# Editing a nanobody against a colicin D immunity protein domain

The target was the colicin D immunity protein domain-containing protein of Synergistes jonesii, possibly just one domain of it.

Target sequence: MEEVIETKAGIQFKEMCEKLVAGELSAKDFAHQYLDLWDGEYDQISEWEYNTYLDDLIMSVSLYEPDPNVYEAEKEDGLLNDDALLADVKKYLEVYREAKNKSDFISHAQNGLFQ

Starting nanobody, numbered sequentially along the chain: DVQLVESGGGLVQPGGSLRLSCAASGRTSSLLAFGWFRQAPGKEREFVVAISWDGSTNDAVSLEGRFTISRDNAKNTVYLQINSLRPEDTAVYYCASNFSRLKRASPYPSRYRYWGQGTLVTVSS

Co-folded model of the target and the binder:
């Protein structure tokens, strides 16, 4: 079973997601700040945090487009607008919460991103 | 802390060719799309060509296929081949990159997180 290991960096990512969901950050400000934090801290999160939800979350943030003209021009390619990003973040926070509550994950999987 | 550094710019005659390079360094493992943009004095930055993670390319139709992008993932380097150079191609050329996994690399500058400082191409008769 993979141990639940919360890191300082992982908690920062979680808290940013919580601020977005609470309406304390706009989607645009959230995405910008999230990518800045990711650039500096992505290698400081645990394998459990990454595999549980942060691998999916960074992909959603990377697909977010705040400019509605660019979004409309490229939405068929899979871009996310404000509402879609918020929906994904809510979903991933729920995945995180459920995984933490279960407590019995087994994981010795090695993840090349965090060697 | 990703860094992009362009090179290969210079003075060329109309009708000539030039090859620019963009070397990526730092945490490059998540850089999945690269693009070339250019900016002539007093003009907005203009899309030239882009390449996605799987090698698929997207080029500006107005440039009539004279600009070809390629990548060497082992060297973390992207190239721009410019053929049939014209005086209106005179500009600072910028390399840009992002995390995008979209197969169609975007022509929009706002989609690119990382930018080089640029390399000047001057085409004069």
């Amino acid at each position: 079973m993979e141990e639940v290991i919360e890191t300082k960096a992982g908690i920062q990512f979680k808290e940013m997601c919580e601020k977005l969901v609470a309406g304390e950050l706009s989607a645009k400000d959230f995405a910008h700040q999230y990518l800045d934090l990711w650039d500096g801290e992505y290698d400081q999160i645990s394998e459990w945090e990454y595999n549980t939800y942060l691998d999916d979350l960074i992909m959603s943030v990377s697909l977010y487009e705040p400019d509605p003209n660019v979004y409309e021009a490229e939405k068929e390619d899979g871009l996310l607008n404000d509402d879609a990003l918020l929906a994904d973040v809510k979903k991933y926070l729920e995945v995180y919460r459920e995984a933490k509550n279960k407590s019995d994950f087994i994981s010795h999987a090695q993840n090349g991103l965090f060697q | 802390d990703v860094q992009l550094v362009e090179s290969g710019g210079g003075l060329v005659q109309p009708g000539g060719s030039l090859r620019l390079s963009c070397a990526a360094s730092g945490r490059t493992s998540s850089l999945l799309a690269f693009g070339w943009f250019r900016q002539a004095p007093g003009k907005e930055r203009e899309f030239v060509v882009a390449i996605s993670w799987d090698g698929s390319t997207n080029d500006a139709v107005s440039l009539e296929g004279r600009f070809t992008i390629s990548r060497d993932n082992a060297k973390n380097t992207v190239y721009l081949q410019i053929n049939s150079l014209r005086p209106e191609d005179t500009a600072v050329y910028y390399c840009a990159s992002n995390f995008s996994r979209l197969k169609r690399a975007s022509p929009y500058p706002s989609r690119y997180r990382y930018w080089g400082q640029g390399t000047l191409v001057t085409v004069s008769s």

None of these binders was made or tested, so every structure and binding effect is a prediction.

## Round 1: S110M

With S110M, predicted binding went down. The edit replaced a small hydroxyl side chain in the binder's CDR3 with a long, greasy one. Neither version could be placed reliably on the target, so no contact explained the loss, and the starting design remained the running best.

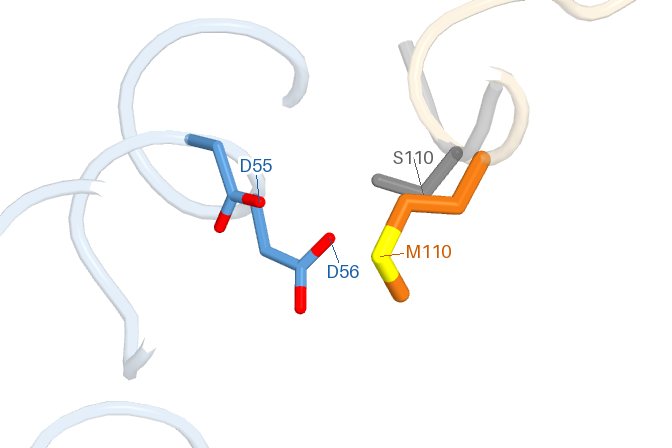
S110M near target Asp55 and Asp56, with the old binder laid onto the new pose, the old side chain gray, the new one orange and target residues blue. The close-ups each come from a single predicted structure, whose polar contacts are dashed; the discussion ignores those that don't recur across predictions.

## Round 2: R101E+R104L

Once the binder acquired R101E+R104L, the complex was predicted to be less stable. CDR3 lost two positive charges and gained a negative one, which may have suited this acidic target poorly. The binding position remained uncertain, however, and neither edit could be blamed individually.

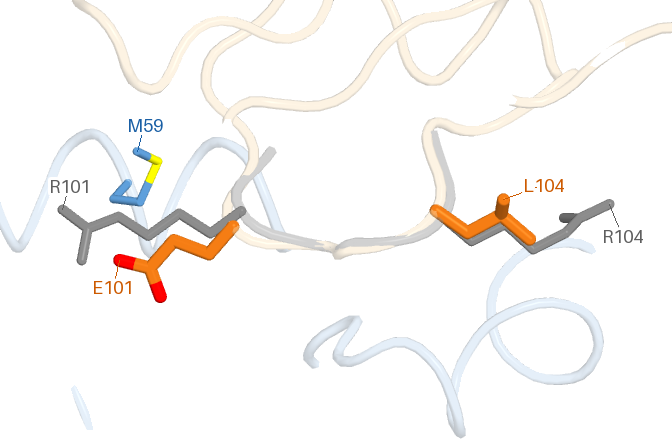
R101E+R104L near target Met59, with the old binder laid onto the new pose.

## Round 3: Y114L

With Y114L, the modelled association seemed to deteriorate. Leucine removed an aromatic ring and a hydrogen-bonding hydroxyl from the end of CDR3. Without a trustworthy pose, the cause was unclear, and Tyr114 stayed.

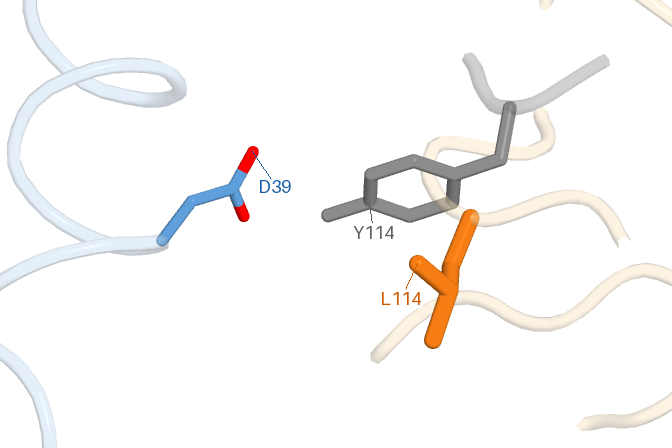
Y114L beside target Asp39.

## Round 4: F99L+R111P

The verdict on F99L+R111P was reduced predicted binding. In CDR3, an aromatic ring became a smaller aliphatic group, and a flexible cation became a backbone-constraining proline. The binder still had no dependable placement, and the two effects could not be separated.

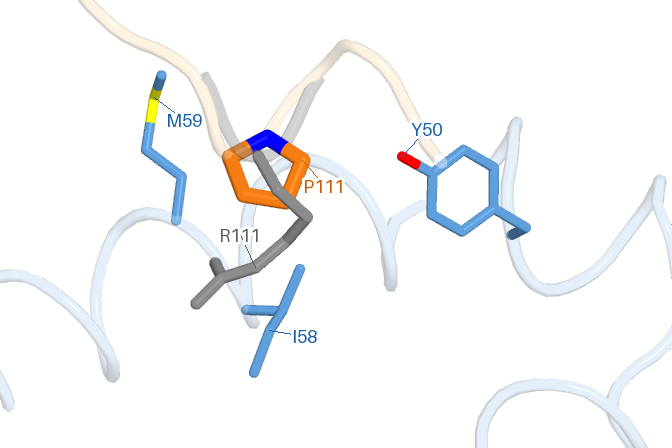
R111P near target Tyr50, Ile58 and Met59, with the old binder laid onto the new pose.

## Round 5: R111H

Against R111H, the running best was predicted to be the better binder. Histidine is shorter than arginine and mostly uncharged at neutral pH. Both replacements of Arg111 had now appeared in losing designs, hinting that its reach or charge mattered, though no reliable contacts confirmed this.

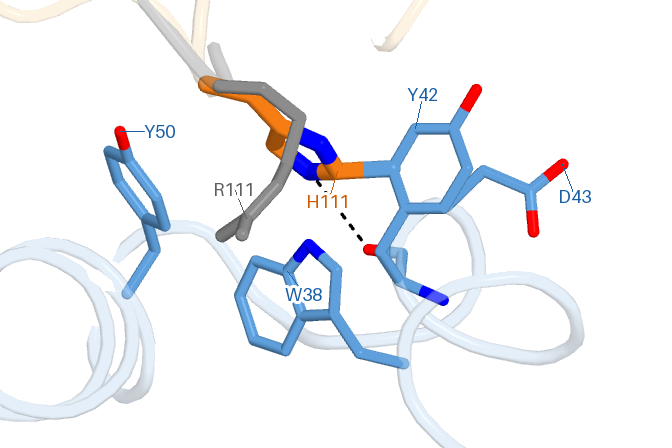
R111H near target Trp38, Tyr42, Asp43 and Tyr50, with the old binder laid onto the new pose.

## Round 6: Y108V

The predicted effect of Y108V was weaker binding. Valine offered much less surface than the CDR3 tyrosine it replaced, but the pose was too uncertain to show whether that was the cause. The starting design was kept.

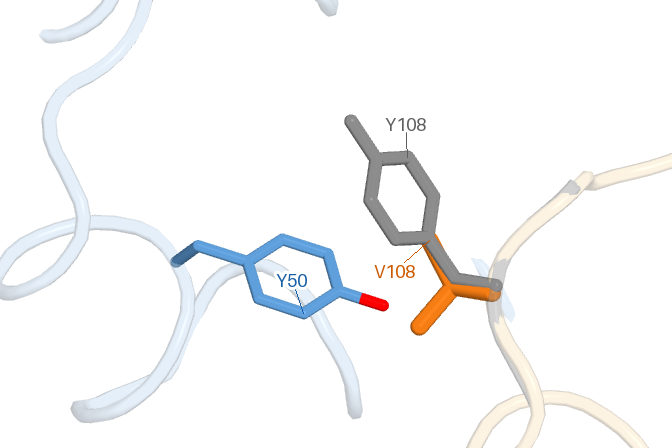
Y108V near target Tyr50, with the old binder laid onto the new pose.

## Round 7: S29I+W53P

With S29I+W53P, predicted binding went up sharply, and this design became the running best. The binder now settled into a credible pose, yet neither Ile29 in CDR1 nor Pro53 in CDR2 touched the target consistently.

The benefit was therefore probably indirect. Isoleucine might have helped organize its loop, while proline might have stiffened CDR2 or removed an obstructive tryptophan. Since the edits arrived together, neither could take the credit alone.

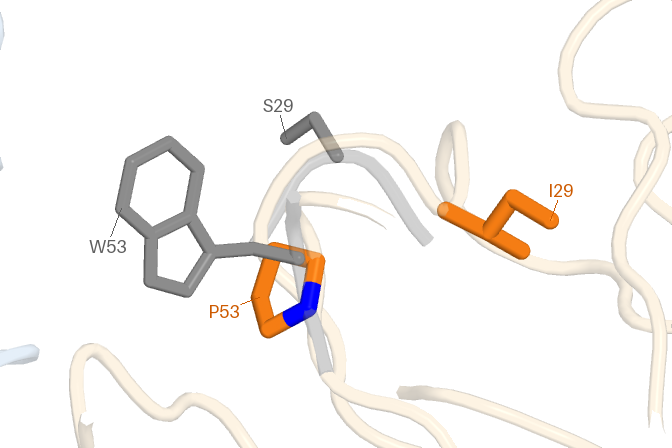
S29I+W53P, with the old binder laid onto the new pose and no target residue close enough to draw.

## Round 8: F99Y

Once the binder acquired F99Y, the modelled complex was more stable. Phe99 in CDR3 had rested against target Ile58 and Met59. Tyrosine kept that packing and added a hydrogen bond to target Trp38, while binder Tyr114 came to lie against target Asp39.

Tyrosine is phenylalanine with a hydroxyl, so it could plausibly reach a polar partner without giving up the hydrophobic fit. The edit was carried forward.

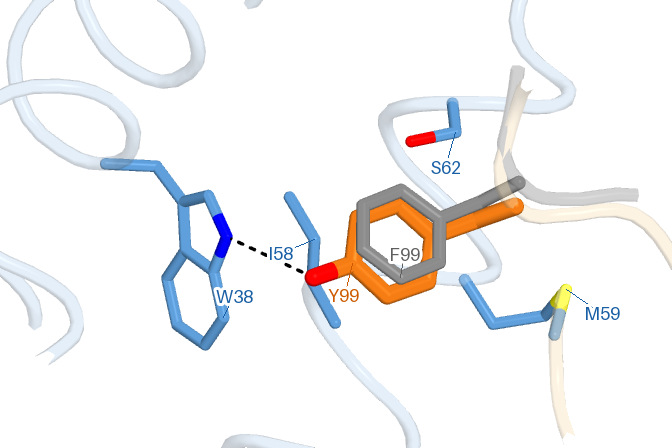
F99Y among target Trp38, Ile58, Met59 and Ser62.

## Round 9: L102N

With L102N, the predicted association seemed to deteriorate. Leu102 in CDR3 had nestled against target Leu63, Asp77, Gly78 and Leu79. Asparagine kept only the Leu63 packing and formed a hydrogen bond to the backbone of Asp77. Binder Arg104 gained a salt bridge with Asp77, while binder Lys103 lost its backbone-to-backbone hydrogen bond with that residue.

The new polar contacts apparently did not make up for removing a hydrophobic side chain from a partly greasy site. Leu102 stayed.

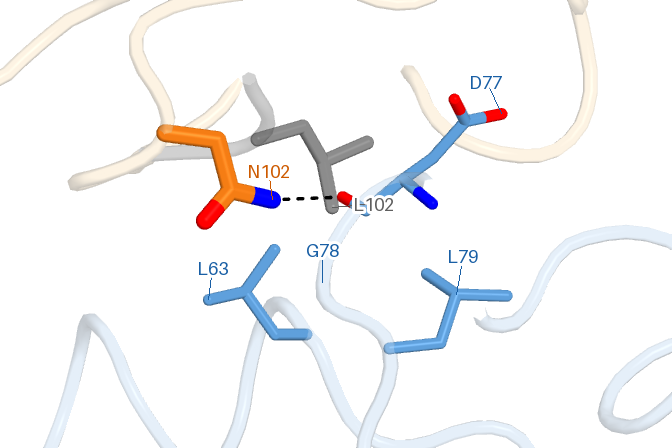
L102N among target Leu63, Asp77, Gly78 and Leu79.

## Round 10: R104H

The verdict on R104H was greatly reduced predicted binding. Arg104 in CDR3 had only grazed target Asp77, whereas histidine both packed against it and hydrogen-bonded to it, so the contacts did not explain the result. One possibility was that arginine's positive charge attracted the acidic surface even without close contact. The edit was discarded.

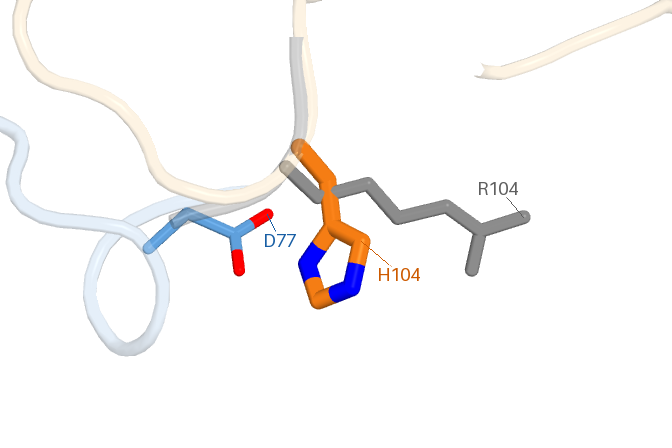
R104H beside target Asp77.

## Round 11: R27W

Against R27W, the running best was again predicted to bind better. Arg27 in CDR1 had leaned on target Tyr50 and formed a hydrogen bond with it. Tryptophan gave up both interactions and lay against target Tyr42 instead. Binder Arg113 also lost its hydrogen bond to the backbone of target Leu35.

The new aromatic contact seemed a poor exchange for those bonds and a positive charge, and Arg27 was retained.

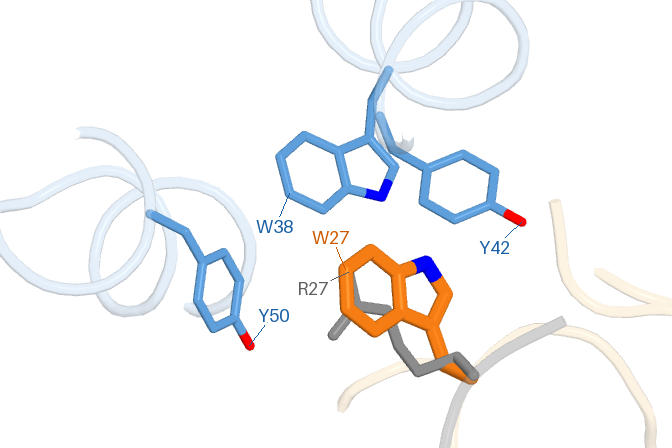
R27W near target Trp38, Tyr42 and Tyr50.

## Round 12: Y99N

The computed effect of Y99N was much weaker binding. Tyr99 had linked a hydrogen bond to target Trp38 with packing against target Ile58 and Met59. With asparagine, the binder could no longer be placed reliably.

Asparagine can form hydrogen bonds, but it lacks the ring's reach and nonpolar surface. Phenylalanine had supported a pose here, suggesting that the ring was the foundation and the hydroxyl a refinement. Tyr99 stayed.

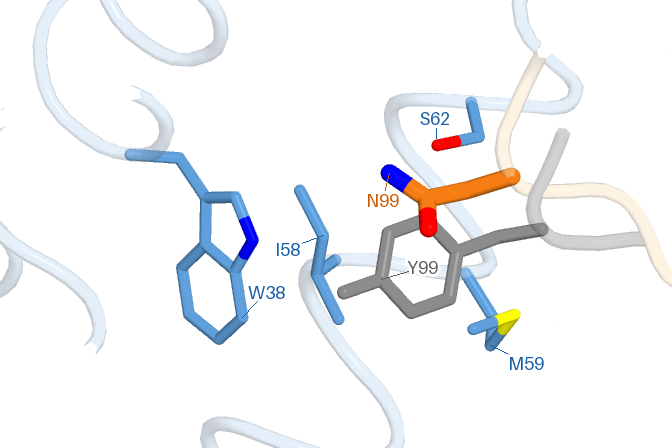
Y99N among target Trp38, Ile58, Met59 and Ser62.

## Round 13: Y108L

With Y108L, predicted binding went down steeply. Tyr108 had covered Ala73 and Glu74 on a target helix, but leucine reached only Glu74. Neighboring CDR3 contacts also disappeared: Leu102 left target Leu79, Lys103 lost its backbone bond to target Asp77, and Ser106 lost its hydrogen bond to Glu74.

Binder Tyr99 gained packing against target Trp38, and binder Arg111 bonded to the backbone of target Leu63, evidently without compensating. The broad ring may have helped seat this stretch of the loop, and it was kept.

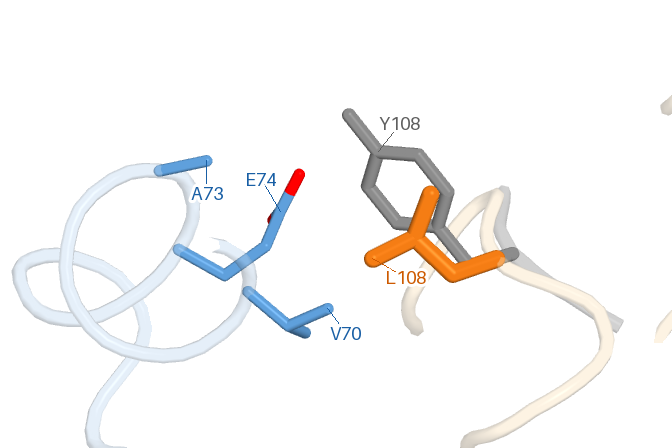
Y108L beside target Val70, Ala73 and Glu74.

## Round 14: G26A+S100R

Once the binder acquired G26A+S100R, the complex was predicted to be far less stable. Gly26 in CDR1 had hydrogen-bonded through its backbone to target Tyr42, and Ser100 in CDR3 had lightly brushed target Met59 and Leu63. After the edits, no dependable pose remained.

Alanine might have disfavored a backbone shape available to glycine, or arginine might have been too bulky for serine's space. Either could have been responsible, and both were dropped.

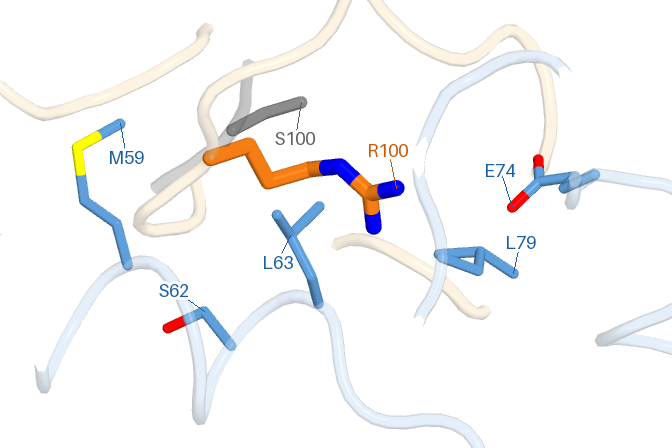
S100R near target Met59, Ser62, Leu63, Glu74 and Leu79.

## Round 15: P107E

With P107E, the modelled association seemed to improve, giving a new running best. Pro107 in CDR3 had scarcely met target Glu74, whereas Glu107 formed a hydrogen bond to it through the binder's backbone. Binder Arg104 also settled against target Asp77.

Adding an acid beside an acid looks unpromising, but proline lacks a backbone NH, and replacing it supplies that donor and frees the loop. The gain thus probably came from the backbone rather than the charge. It came despite losing the packing of binder Leu102 against target Leu79 and the backbone bond from binder Lys103 to Asp77, so those contacts appeared dispensable.

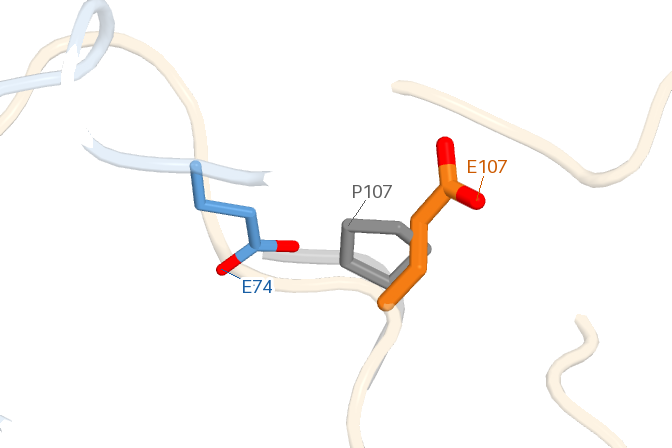
P107E beside target Glu74.

## Round 16: Y108N

The verdict on Y108N was reduced predicted binding. In the running best, Tyr108 lay across target Val70, Ala73 and Glu74, while asparagine only skimmed Glu74. Binder Ser106 and Glu107 lost their hydrogen bonds to Glu74, and binder Arg104 came away from target Asp77.

Elsewhere, binder Arg27 gained packing against target Tyr50, Arg101 bonded to target Ser60, and Arg111 bonded to the backbone of target Leu63. These gains did not rescue the design. Smaller replacements had now lost whether polar or hydrophobic, suggesting that this site favored tyrosine's size and shape.

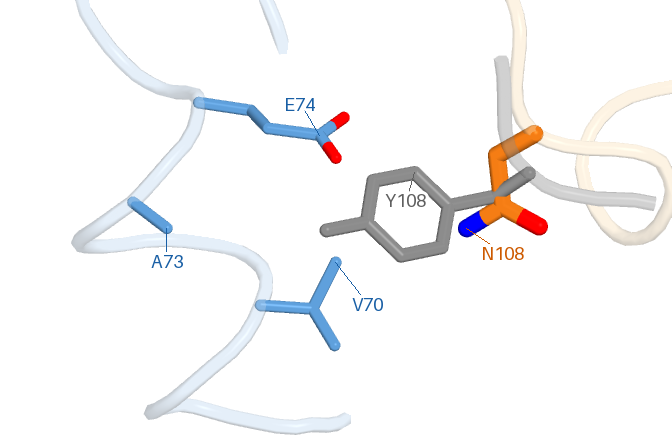
Y108N beside target Val70, Ala73 and Glu74.

## Round 17: R101M

Against R101M, the running best was predicted to be by far the better binder. Arg101 in CDR3 had lain against target Met59 and Leu63, but methionine made no lasting contact, despite those hydrophobic neighbors. Binder Asp1 lost its hydrogen bond to target Trp38 and its packing against Tyr42, and binder Tyr99 left Met59.

New contacts formed from binder Arg27 to Tyr42, Ser100 to Leu63, and the Arg104 backbone to target Asp77. Such scattered changes suggested that the binder had shifted. Arginine may have been valuable for combining a long, packable stem with a positive charge. The edit was rejected.

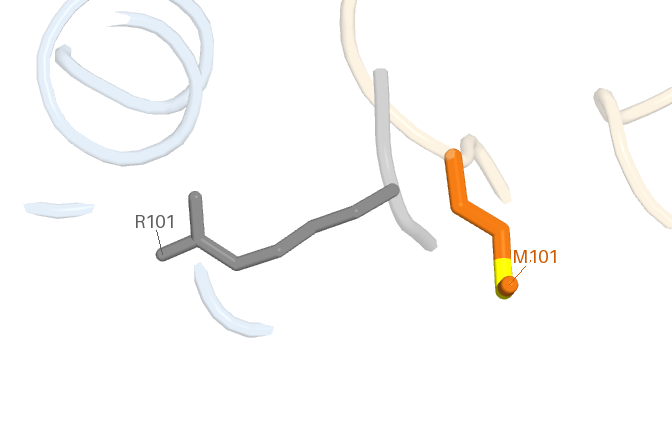
R101M, with the old binder laid onto the new pose and no target residue close enough to draw.

## The resulting design

The overall best came from round 15 and carried S29I+W53P+F99Y+P107E. It was predicted to bind far better than the start, with a confidently modelled interface.

Final sequence: DVQLVESGGGLVQPGGSLRLSCAASGRTISLLAFGWFRQAPGKEREFVVAISPDGSTNDAVSLEGRFTISRDNAKNTVYLQINSLRPEDTAVYYCASNYSRLKRASEYPSRYRYWGQGTLVTVSS

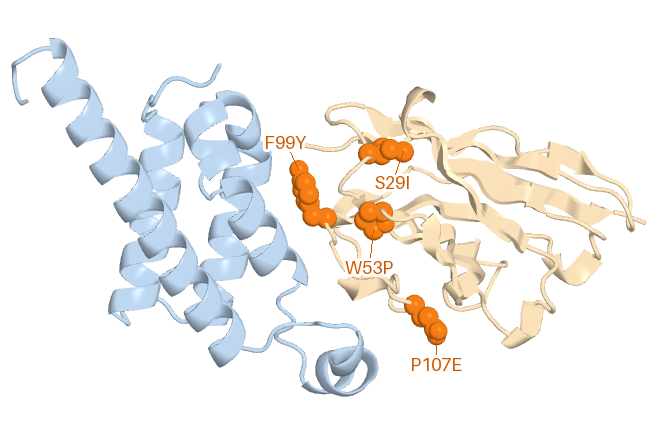
The whole final complex, with the target pale blue, the binder pale orange and side chains that differ from the start as orange spheres.

## What this target wants from a binder

The predictions favored an interface carried mainly by CDR3, with aromatic rings against the target's helices. Binder Tyr99 covered Ile58 and Met59 while bonding to Trp38, and binder Tyr108 spanned Val70, Ala73 and Glu74. Between them, position 101 favored arginine against target Met59 and Leu63, and position 102 favored hydrophobic leucine against target Leu63, Asp77 and Gly78.

Positive side chains complemented the target's acids. Binder Arg104 lay against Asp77. Arg111 formed a salt bridge with Glu65, bonded to the backbone of Ser62 and Tyr64, and packed against Val70 and Leu79. Arg113, which was never varied, paired with Asp36 and Asp39 and also gripped Leu35.

Hydrogen bonds completed the modelled fit: binder Ser106 and the backbone at 107 to Glu74, Tyr114 to Asp39, the Gly26 backbone to Tyr42, and framework Asp1 to Trp38, although Asp1 sat near the like-charged Asp39. Away from the interface, the predictions favored keeping Ile29 and Pro53 together.

They disfavored shrinking the rings at 99 and 108, putting polar asparagine at 102, keeping proline at 107, and giving up the arginines at 27, 101, 104 or 111. Added charge was no guarantee, as the G26A+S100R pair showed, and neither were added contacts, which several losing designs also gained.